Substitutions in an antibody against a phage tail assembly chaperone

The target is phage tail assembly chaperone G from Bacillaceae: MQLTLKKLVGDDLQEVVYQPPFVSARHHRKLLEFESEIDYSDMGLEETDKLVNFVCDVYGNQFNVDDFYDGIASHELVNTITSVFYFVRTGQAPTVNKEGNDQGKS

The starting binder is an antibody Fv: VH: QVQLVQSGAEVKKPGESVKVSCKASGYTSTFIDIHWVRQAPGQGLEWMGWIDFLLGPIQYNEKFKGRVTITADKSTSTAYMELSSLRSEDTAVYYCARSHKLSLYWGQGTTVTVSS VL: DIQMTQSPSSLSASVGDRVTITCKASQNIDKFVAWYQQKPGKAPKLLISSANKLQSGVPSRFSGSGSGTDFTLTISSLQPEDFATYFCQQGYSYPITFGQGTKVEIK

Predicted starting complex, target first:
Amino acid sequence: MQLTLKKLVGDDLQEVVYQPPFVSARHHRKLLEFESEIDYSDMGLEETDKLVNFVCDVYGNQFNVDDFYDGIASHELVNTITSVFYFVRTGQAPTVNKEGNDQGKS
Amino acid sequence: QVQLVQSGAEVKKPGESVKVSCKASGYTSTFIDIHWVRQAPGQGLEWMGWIDFLLGPIQYNEKFKGRVTITADKSTSTAYMELSSLRSEDTAVYYCARSHKLSLYWGQGTTVTVSS
Amino acid sequence: DIQMTQSPSSLSASVGDRVTITCKASQNIDKFVAWYQQKPGKAPKLLISSANKLQSGVPSRFSGSGSGTDFTLTISSLQPEDFATYFCQQGYSYPITFGQGTKVEIK
Repeated sequence: MQLTLKKLVGDDLQEVVYQPPFVSARHHRKLLEFESEIDYSDMGLEETDKLVNFVCDVYGNQFNVDDFYDGIASHELVNTITSVFYFVRTGQAPTVNKEGNDQGKS
Repeated sequence: QVQLVQSGAEVKKPGESVKVSCKASGYTSTFIDIHWVRQAPGQGLEWMGWIDFLLGPIQYNEKFKGRVTITADKSTSTAYMELSSLRSEDTAVYYCARSHKLSLYWGQGTTVTVSS
Repeated sequence: DIQMTQSPSSLSASVGDRVTITCKASQNIDKFVAWYQQKPGKAPKLLISSANKLQSGVPSRFSGSGSGTDFTLTISSLQPEDFATYFCQQGYSYPITFGQGTKVEIK
């Protein structure tokens, strides 16, 4: 599960690529606890920070919360969190729109 | 309060397809996921698959892979389930459901009857 | 796939009886079980989440317990409006799976 963050080096915006070192059963359990407790229809800053901290933890803390928020495009925030959650639960990166198309179209 | 409103009942012949809609209203979160579950007359509940409105269809139950297509229109907050090559054993009530805190909150159901 | 084995498949009881329905998972699913009530012609209604968390608006005569593989729904004093079918559901892994249901009939 590849994650790319932009990082400012001087005046240059560069891309750094991360992989999760090892996704454990503890990560899976922790995700289920978040999903059992968090009201996604009423998300505040505190709840979002918890989810982002979990993303950092899945990646072995190769980056921190500030690195993540500074390095992710604002319109990609939710997609990125959701993709990581899917990966933790299934062991596979999301197959967006592919299952329906493969079955019915190609 | 999120409410799920499904399209009306359908009567189909074997070999046809059906497309059921599920509109989510009162939803303010960007984390929207919809599950599809069916229930044949007098039978239990059978999960068909789920979709995330941002990522698209995430998983299908292997039993239905090849015949079911789940889609969503984020702009209308509406999910769709299309089942193709209908058979008489596909006669069931089809529910959409929202996952919240690992539990399901159900729409009213859509009865699909497949008869010759 | 995680199988949920629910028992009994049906029961008859009198108003005021204590009713117990069990659900057994084919593997450890921690606390990630939900219980639903379904009346004829209606959608399932969530009663209990996370094995033992009573949903808002659900009467306190309903309770859930268990962890790991063995889970129980209890109705402490059965009422006429509790005539329904009850389902367990695991939320631990995909595909989501349900017990076969328990039909509760009032004598």

The site combines helical stretches around L32 and from V78 to T90 with loops around Y40 and P94. Residues marked HC or LC belong to the binder's heavy or light chain, numbered sequentially along each, and unmarked residues belong to the target. Every structure and every verdict on binding here is a computed prediction, with nothing measured.

At the start, HC F31 rests against Y40 and V78, while the second heavy-chain loop runs from V78 and N79 across to Y86 and P94. HC L102, LC F32 and LC Y92 gather around L32. Each trial is compared with the parent sequence, the best design up to that point.

Trial 1, LC D30R, ranks far lower. The aspartate forms a salt bridge with R29, although it also lies near the like charge of E33. With arginine, the complex cannot be modelled reliably. Setting a long, positive side chain beside R29 probably costs more than any attraction to E33 repays.

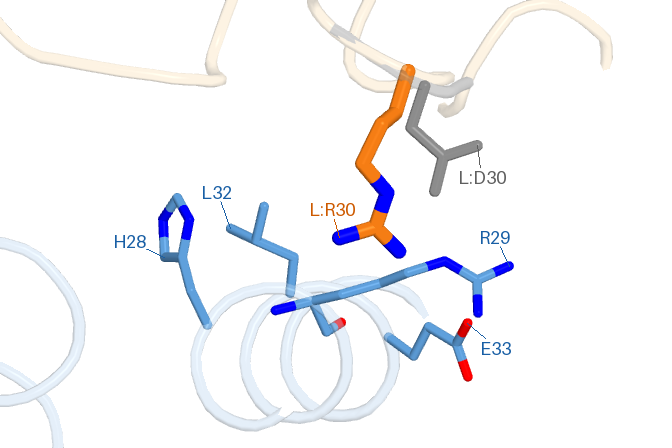
LC D30R is overlaid on the parent pose near R29 and E33, with the old side chain gray, the new one orange and target residues blue. Dashes in these pictures mark polar contacts in a single prediction; the description keeps to bonds found in a majority of the models.

In trial 2, HC K101W + L102V, predicted affinity falls sharply. HC K101 lies against S36 and D39, and HC L102 against L32, E35 and S36. The variant has no dependable docking arrangement. Tryptophan removes a positive charge from an acidic neighborhood and valine shortens the reach toward L32, so either could be responsible.

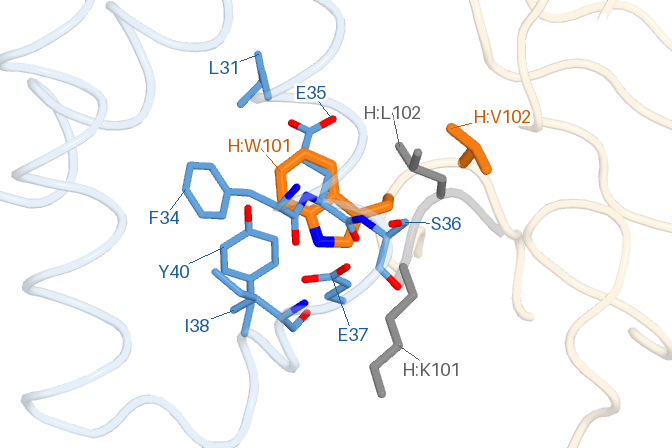
HC K101W + L102V is overlaid on the parent pose beside E35, S36 and E37.

Trial 3, HC L54D + I58P, ranks much worse. HC L54 touches V78 and N79, while HC I58 leans on Y86 and hydrogen bonds to it through the backbone. The new pose is uncertain. Aspartate brings charge next to a valine, and proline removes a backbone NH and constrains the loop, but we cannot separate these effects.

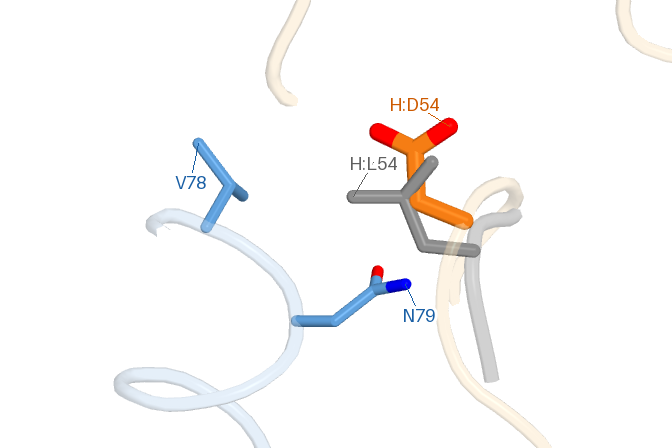
HC L54D is overlaid on the parent pose next to V78 and N79.

Trial 4, LC Y92F + I96L, ranks about level with the parent. Phenylalanine keeps the tyrosine's contacts with H28 and L32, including the backbone hydrogen bond to H28, so the hydroxyl appears dispensable. LC position 96 has no consistent contact with either side chain. The parent stays.

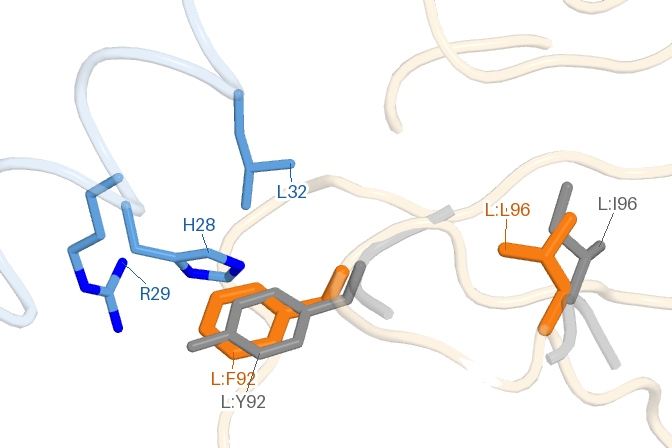
LC Y92F + I96L is shown with H28, R29 and L32.

Trial 5, HC F31Q + I58P, is predicted to weaken binding greatly. Glutamine replaces the ring that sits against Y40 and V78, and no trustworthy pose emerges. Losing that nonpolar surface is a plausible cause, but the proline also appears in trial 3 and could account for both results.

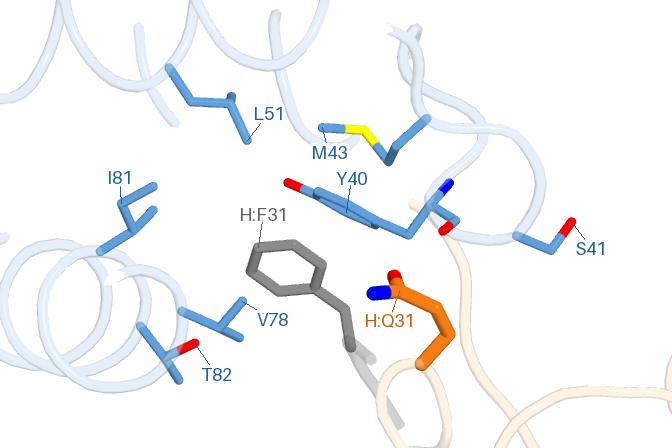
HC F31Q is overlaid on the parent pose among Y40, M43, V78 and I81.

With trial 6, HC L54N, predicted affinity rises. Asparagine touches V78 and N79 just as leucine does, but the binder shifts. HC Y27 now meets S41, and HC T28 hydrogen bonds to S41 and D42. In exchange, the HC I58 backbone bond to Y86 goes, as does the packing of HC S29 on S41 and HC K101 on D39. The benefit may therefore come from the new seating more than from the amide itself. This becomes the parent sequence.

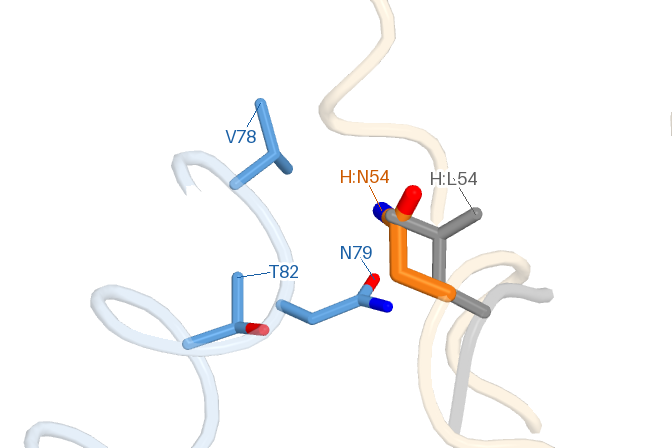
HC L54N is shown beside V78, N79 and T82.

Trial 7, LC Y92F alone, leaves the ranking essentially unchanged. The ring stays on L32, though it loses H28, and HC S29 slips off M43. Again the hydroxyl seems to add little, and the substitution is not kept.

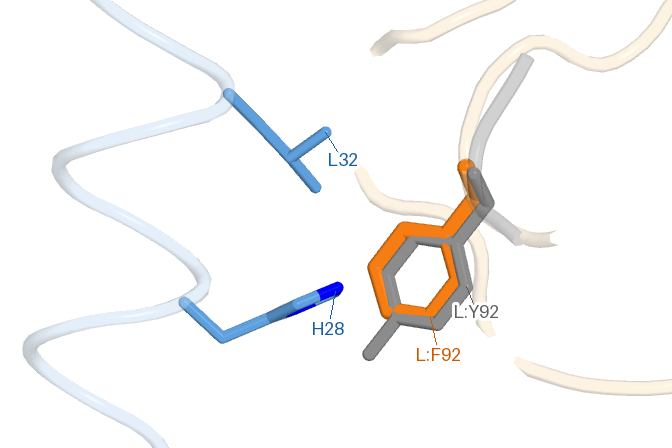
LC Y92F is shown against H28 and L32.

Trial 8, LC K31H + Y94H, ranks lower. In the parent, LC K31 forms a salt bridge with E33, whereas the mostly neutral histidine finds no lasting partner. LC H94 remains against R89 and adds a hydrogen bond to it. The pose moves, bringing HC D52 to Y86 and breaking the bond from HC T28 to D42. The new bonds apparently do not offset the losses, though neither substitution is tested alone.

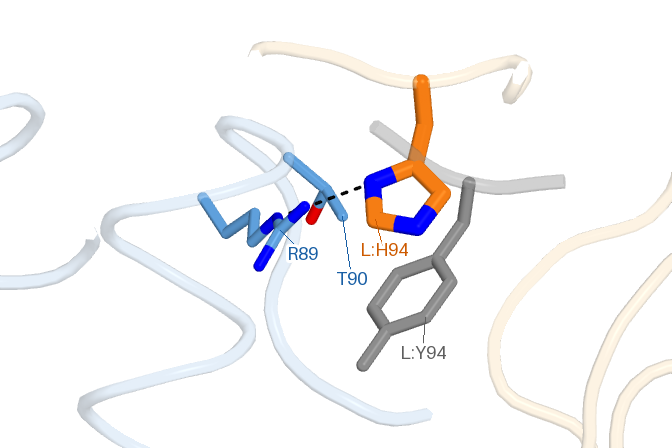
LC Y94H is shown near R89 and T90.

Trial 9, HC Y27S + L102F, ranks far worse. Serine removes the ring touching S41, and phenylalanine puts a larger, stiffer group where leucine fits against L32, E35 and S36. The variant cannot be placed with confidence. Together with trial 2, this hints that HC position 102 is particular about shape, but both trials carry a second change.

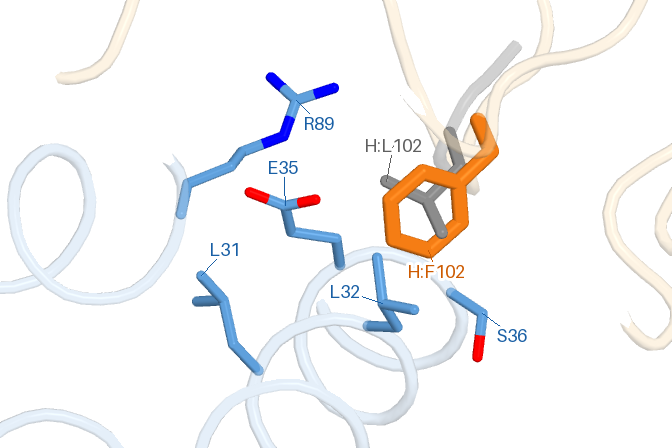
HC L102F is shown among L32, E35 and S36.

In trial 10, HC S29N + LC D30E, predicted affinity holds about steady. Asparagine keeps the hydrogen bond to the Y40 backbone but leaves M43. The longer glutamate reaches R29, restoring a salt bridge that the current parent lacks, while HC T28 loses its bond to D42. Gains and losses may simply cancel, and the parent stays.

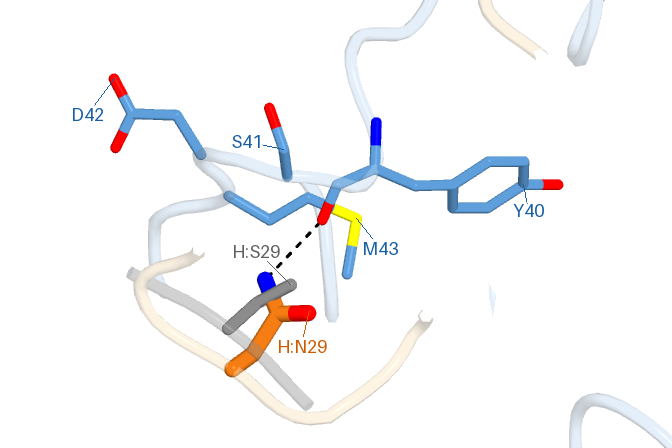
HC S29N is shown beside the loop from Y40 to M43.

Trial 11, HC L55Q, is predicted to weaken binding severely. Leucine lies across N79, T82 and P94, and with glutamine there is no reliable pose. This single substitution suggests that a long, flexible amide suits the spot poorly, perhaps because it gives up nonpolar packing without positioning its polar end to bond.

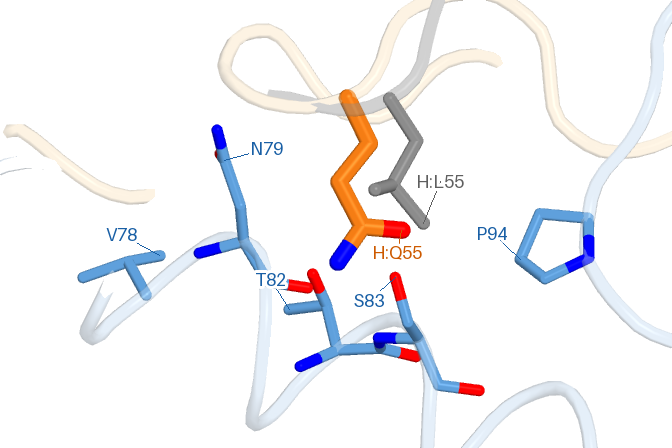
HC L55Q is overlaid on the parent pose near N79, T82 and P94.

Trial 12, HC F31Y + P57L, ranks much the same as the parent. Tyrosine retains Y40, M43 and V78 but gives up the phenylalanine's contacts with L51, I81 and T82. As the pose shifts, HC position 57 trades G104 for Y86 and P94, while HC L55 leaves P94. This looks like a redistribution of packing with no net gain, and neither change is kept.

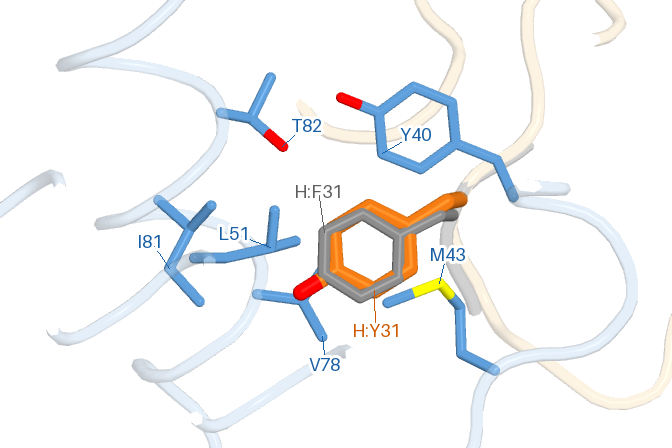
HC F31Y is shown among Y40, M43, L51, V78 and I81.

Trial 13, LC D30P, ranks far lower. The parent's aspartate has only an unfavorable proximity to E33, yet replacing it leaves the docking unresolved. The contacts do not explain this. Proline may distort the loop that also carries LC K31 and LC F32.

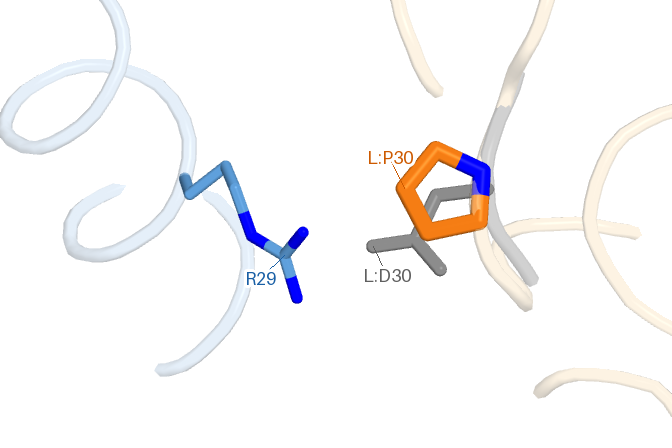
LC D30P is shown near R29.

Trial 14, HC P57A + Q59M, ranks higher. Alanine meets Y86 where proline touched G104, and methionine also settles on Y86 where glutamine had no steady partner. The binder shifts, and HC I58 exchanges its packing on Y86 for backbone hydrogen bonds to Y86 and T95. A freer loop and a nonpolar partner for the ring could both help. The pair joins HC L54N in the parent sequence.

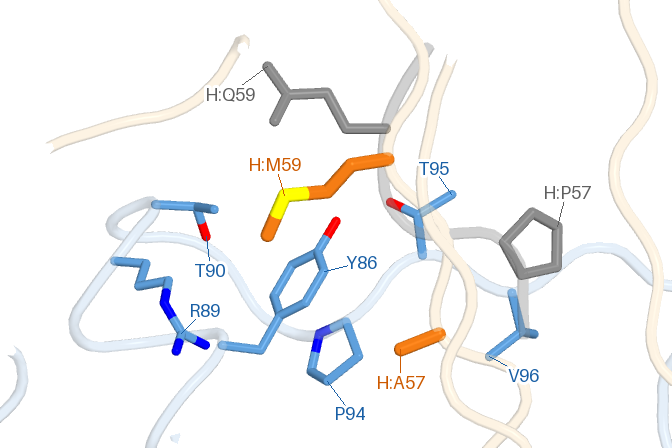
HC P57A + Q59M is shown near Y86, T90 and P94, with the old binder overlaid on the new pose.

In trial 15, HC S29Y + N54Y, predicted affinity falls steeply. HC position 29 loses its hydrogen bond to the Y40 backbone and only grazes V78. HC position 54 leaves V78 and merely brushes N79 and N101, and the HC I58 bond to T95 disappears. One or both rings are probably too bulky to sit where the small polar residues do.

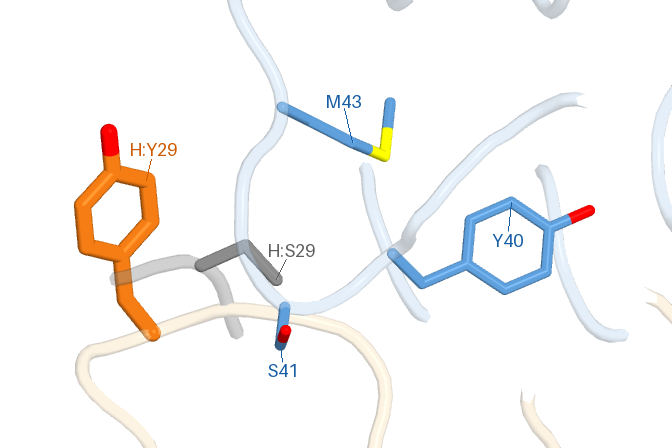
HC S29Y is shown beside Y40, S41 and M43.

Trial 16, HC D52P + L55S, is predicted to strengthen binding. Proline keeps the aspartate's contact with T82, and serine replaces leucine's packing on N79, T82, S83 and P94 with hydrogen bonds to N79 and T82. Both new residues bond to N101 through their backbones, and the HC G56 backbone bonds to N79, although HC I58 loses its bonds to Y86 and T95. Unlike glutamine, serine may be short enough to let the loop nestle in, possibly helped by proline's rigidity. Both enter the parent sequence.

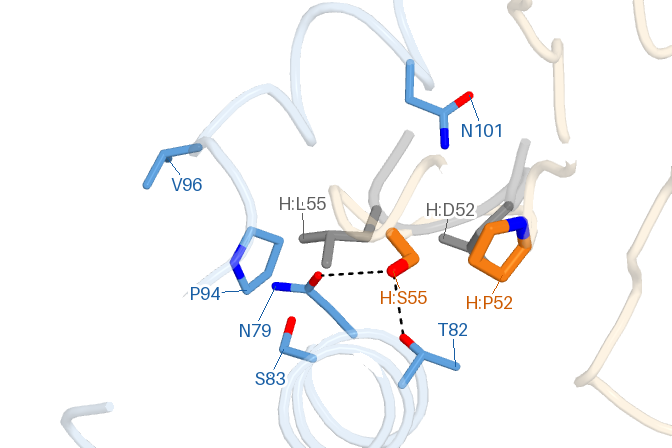
HC D52P + L55S is shown with N79, T82 and N101.

Trial 17, HC T30L + S55L, ranks worse. HC L30 makes firmer contact with V78 than threonine does. Leucine at HC position 55 recovers its old packing but forfeits the hydrogen bonds to N79, T82 and N101, and the HC G56 bond goes too. That supports a role for serine, although HC T30L may share the blame.

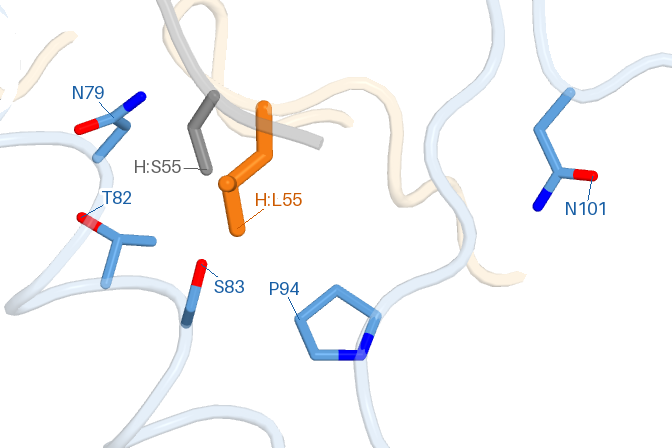
HC S55L is shown among N79, T82, P94 and N101.

The best design overall comes from trial 16 and carries HC D52P + L54N + L55S + P57A + Q59M. It ranks far above the start, with a confidently predicted interface: VH: QVQLVQSGAEVKKPGESVKVSCKASGYTSTFIDIHWVRQAPGQGLEWMGWIPFNSGAIMYNEKFKGRVTITADKSTSTAYMELSSLRSEDTAVYYCARSHKLSLYWGQGTTVTVSS VL: DIQMTQSPSSLSASVGDRVTITCKASQNIDKFVAWYQQKPGKAPKLLISSANKLQSGVPSRFSGSGSGTDFTLTISSLQPEDFATYFCQQGYSYPITFGQGTKVEIK

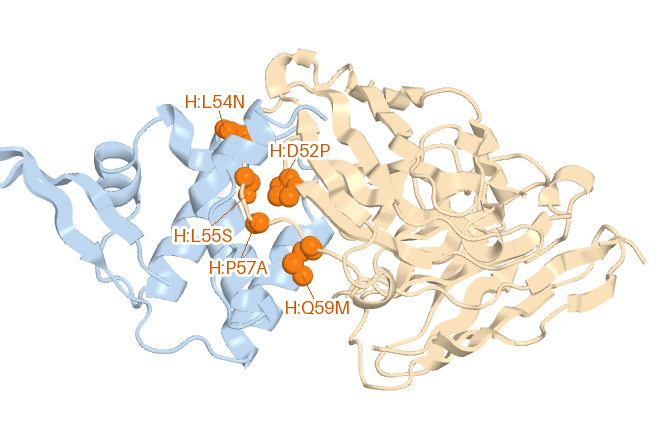
The final complex shows the target in pale blue, the binder in pale orange and the changed side chains as orange spheres.

So what does this target want? The predictions favor a compact second heavy-chain loop, where all the retained substitutions lie. That means asparagine at HC 54, serine at HC 55 bonding to N79 and T82 alongside proline at HC 52, and alanine and methionine at HC 57 and HC 59 against Y86. Apart from the asparagine, these are supported as pairs.

Elsewhere, the predictions favor keeping an aromatic ring at HC 31 against Y40, M43 and V78, a small hydrogen-bonding residue at HC 29, and leucine at HC 102 with an aromatic at LC 92 around L32. They also favor an acidic residue at LC 30 and, more tentatively, lysines at LC 31 and HC 101 near the target's acidic residues. They argue most clearly against arginine or proline at LC 30 and glutamine at HC 55. Proline at HC 58 and bulky rings at HC 29, 54, 101 or 102 also look risky, though each is seen only alongside another substitution.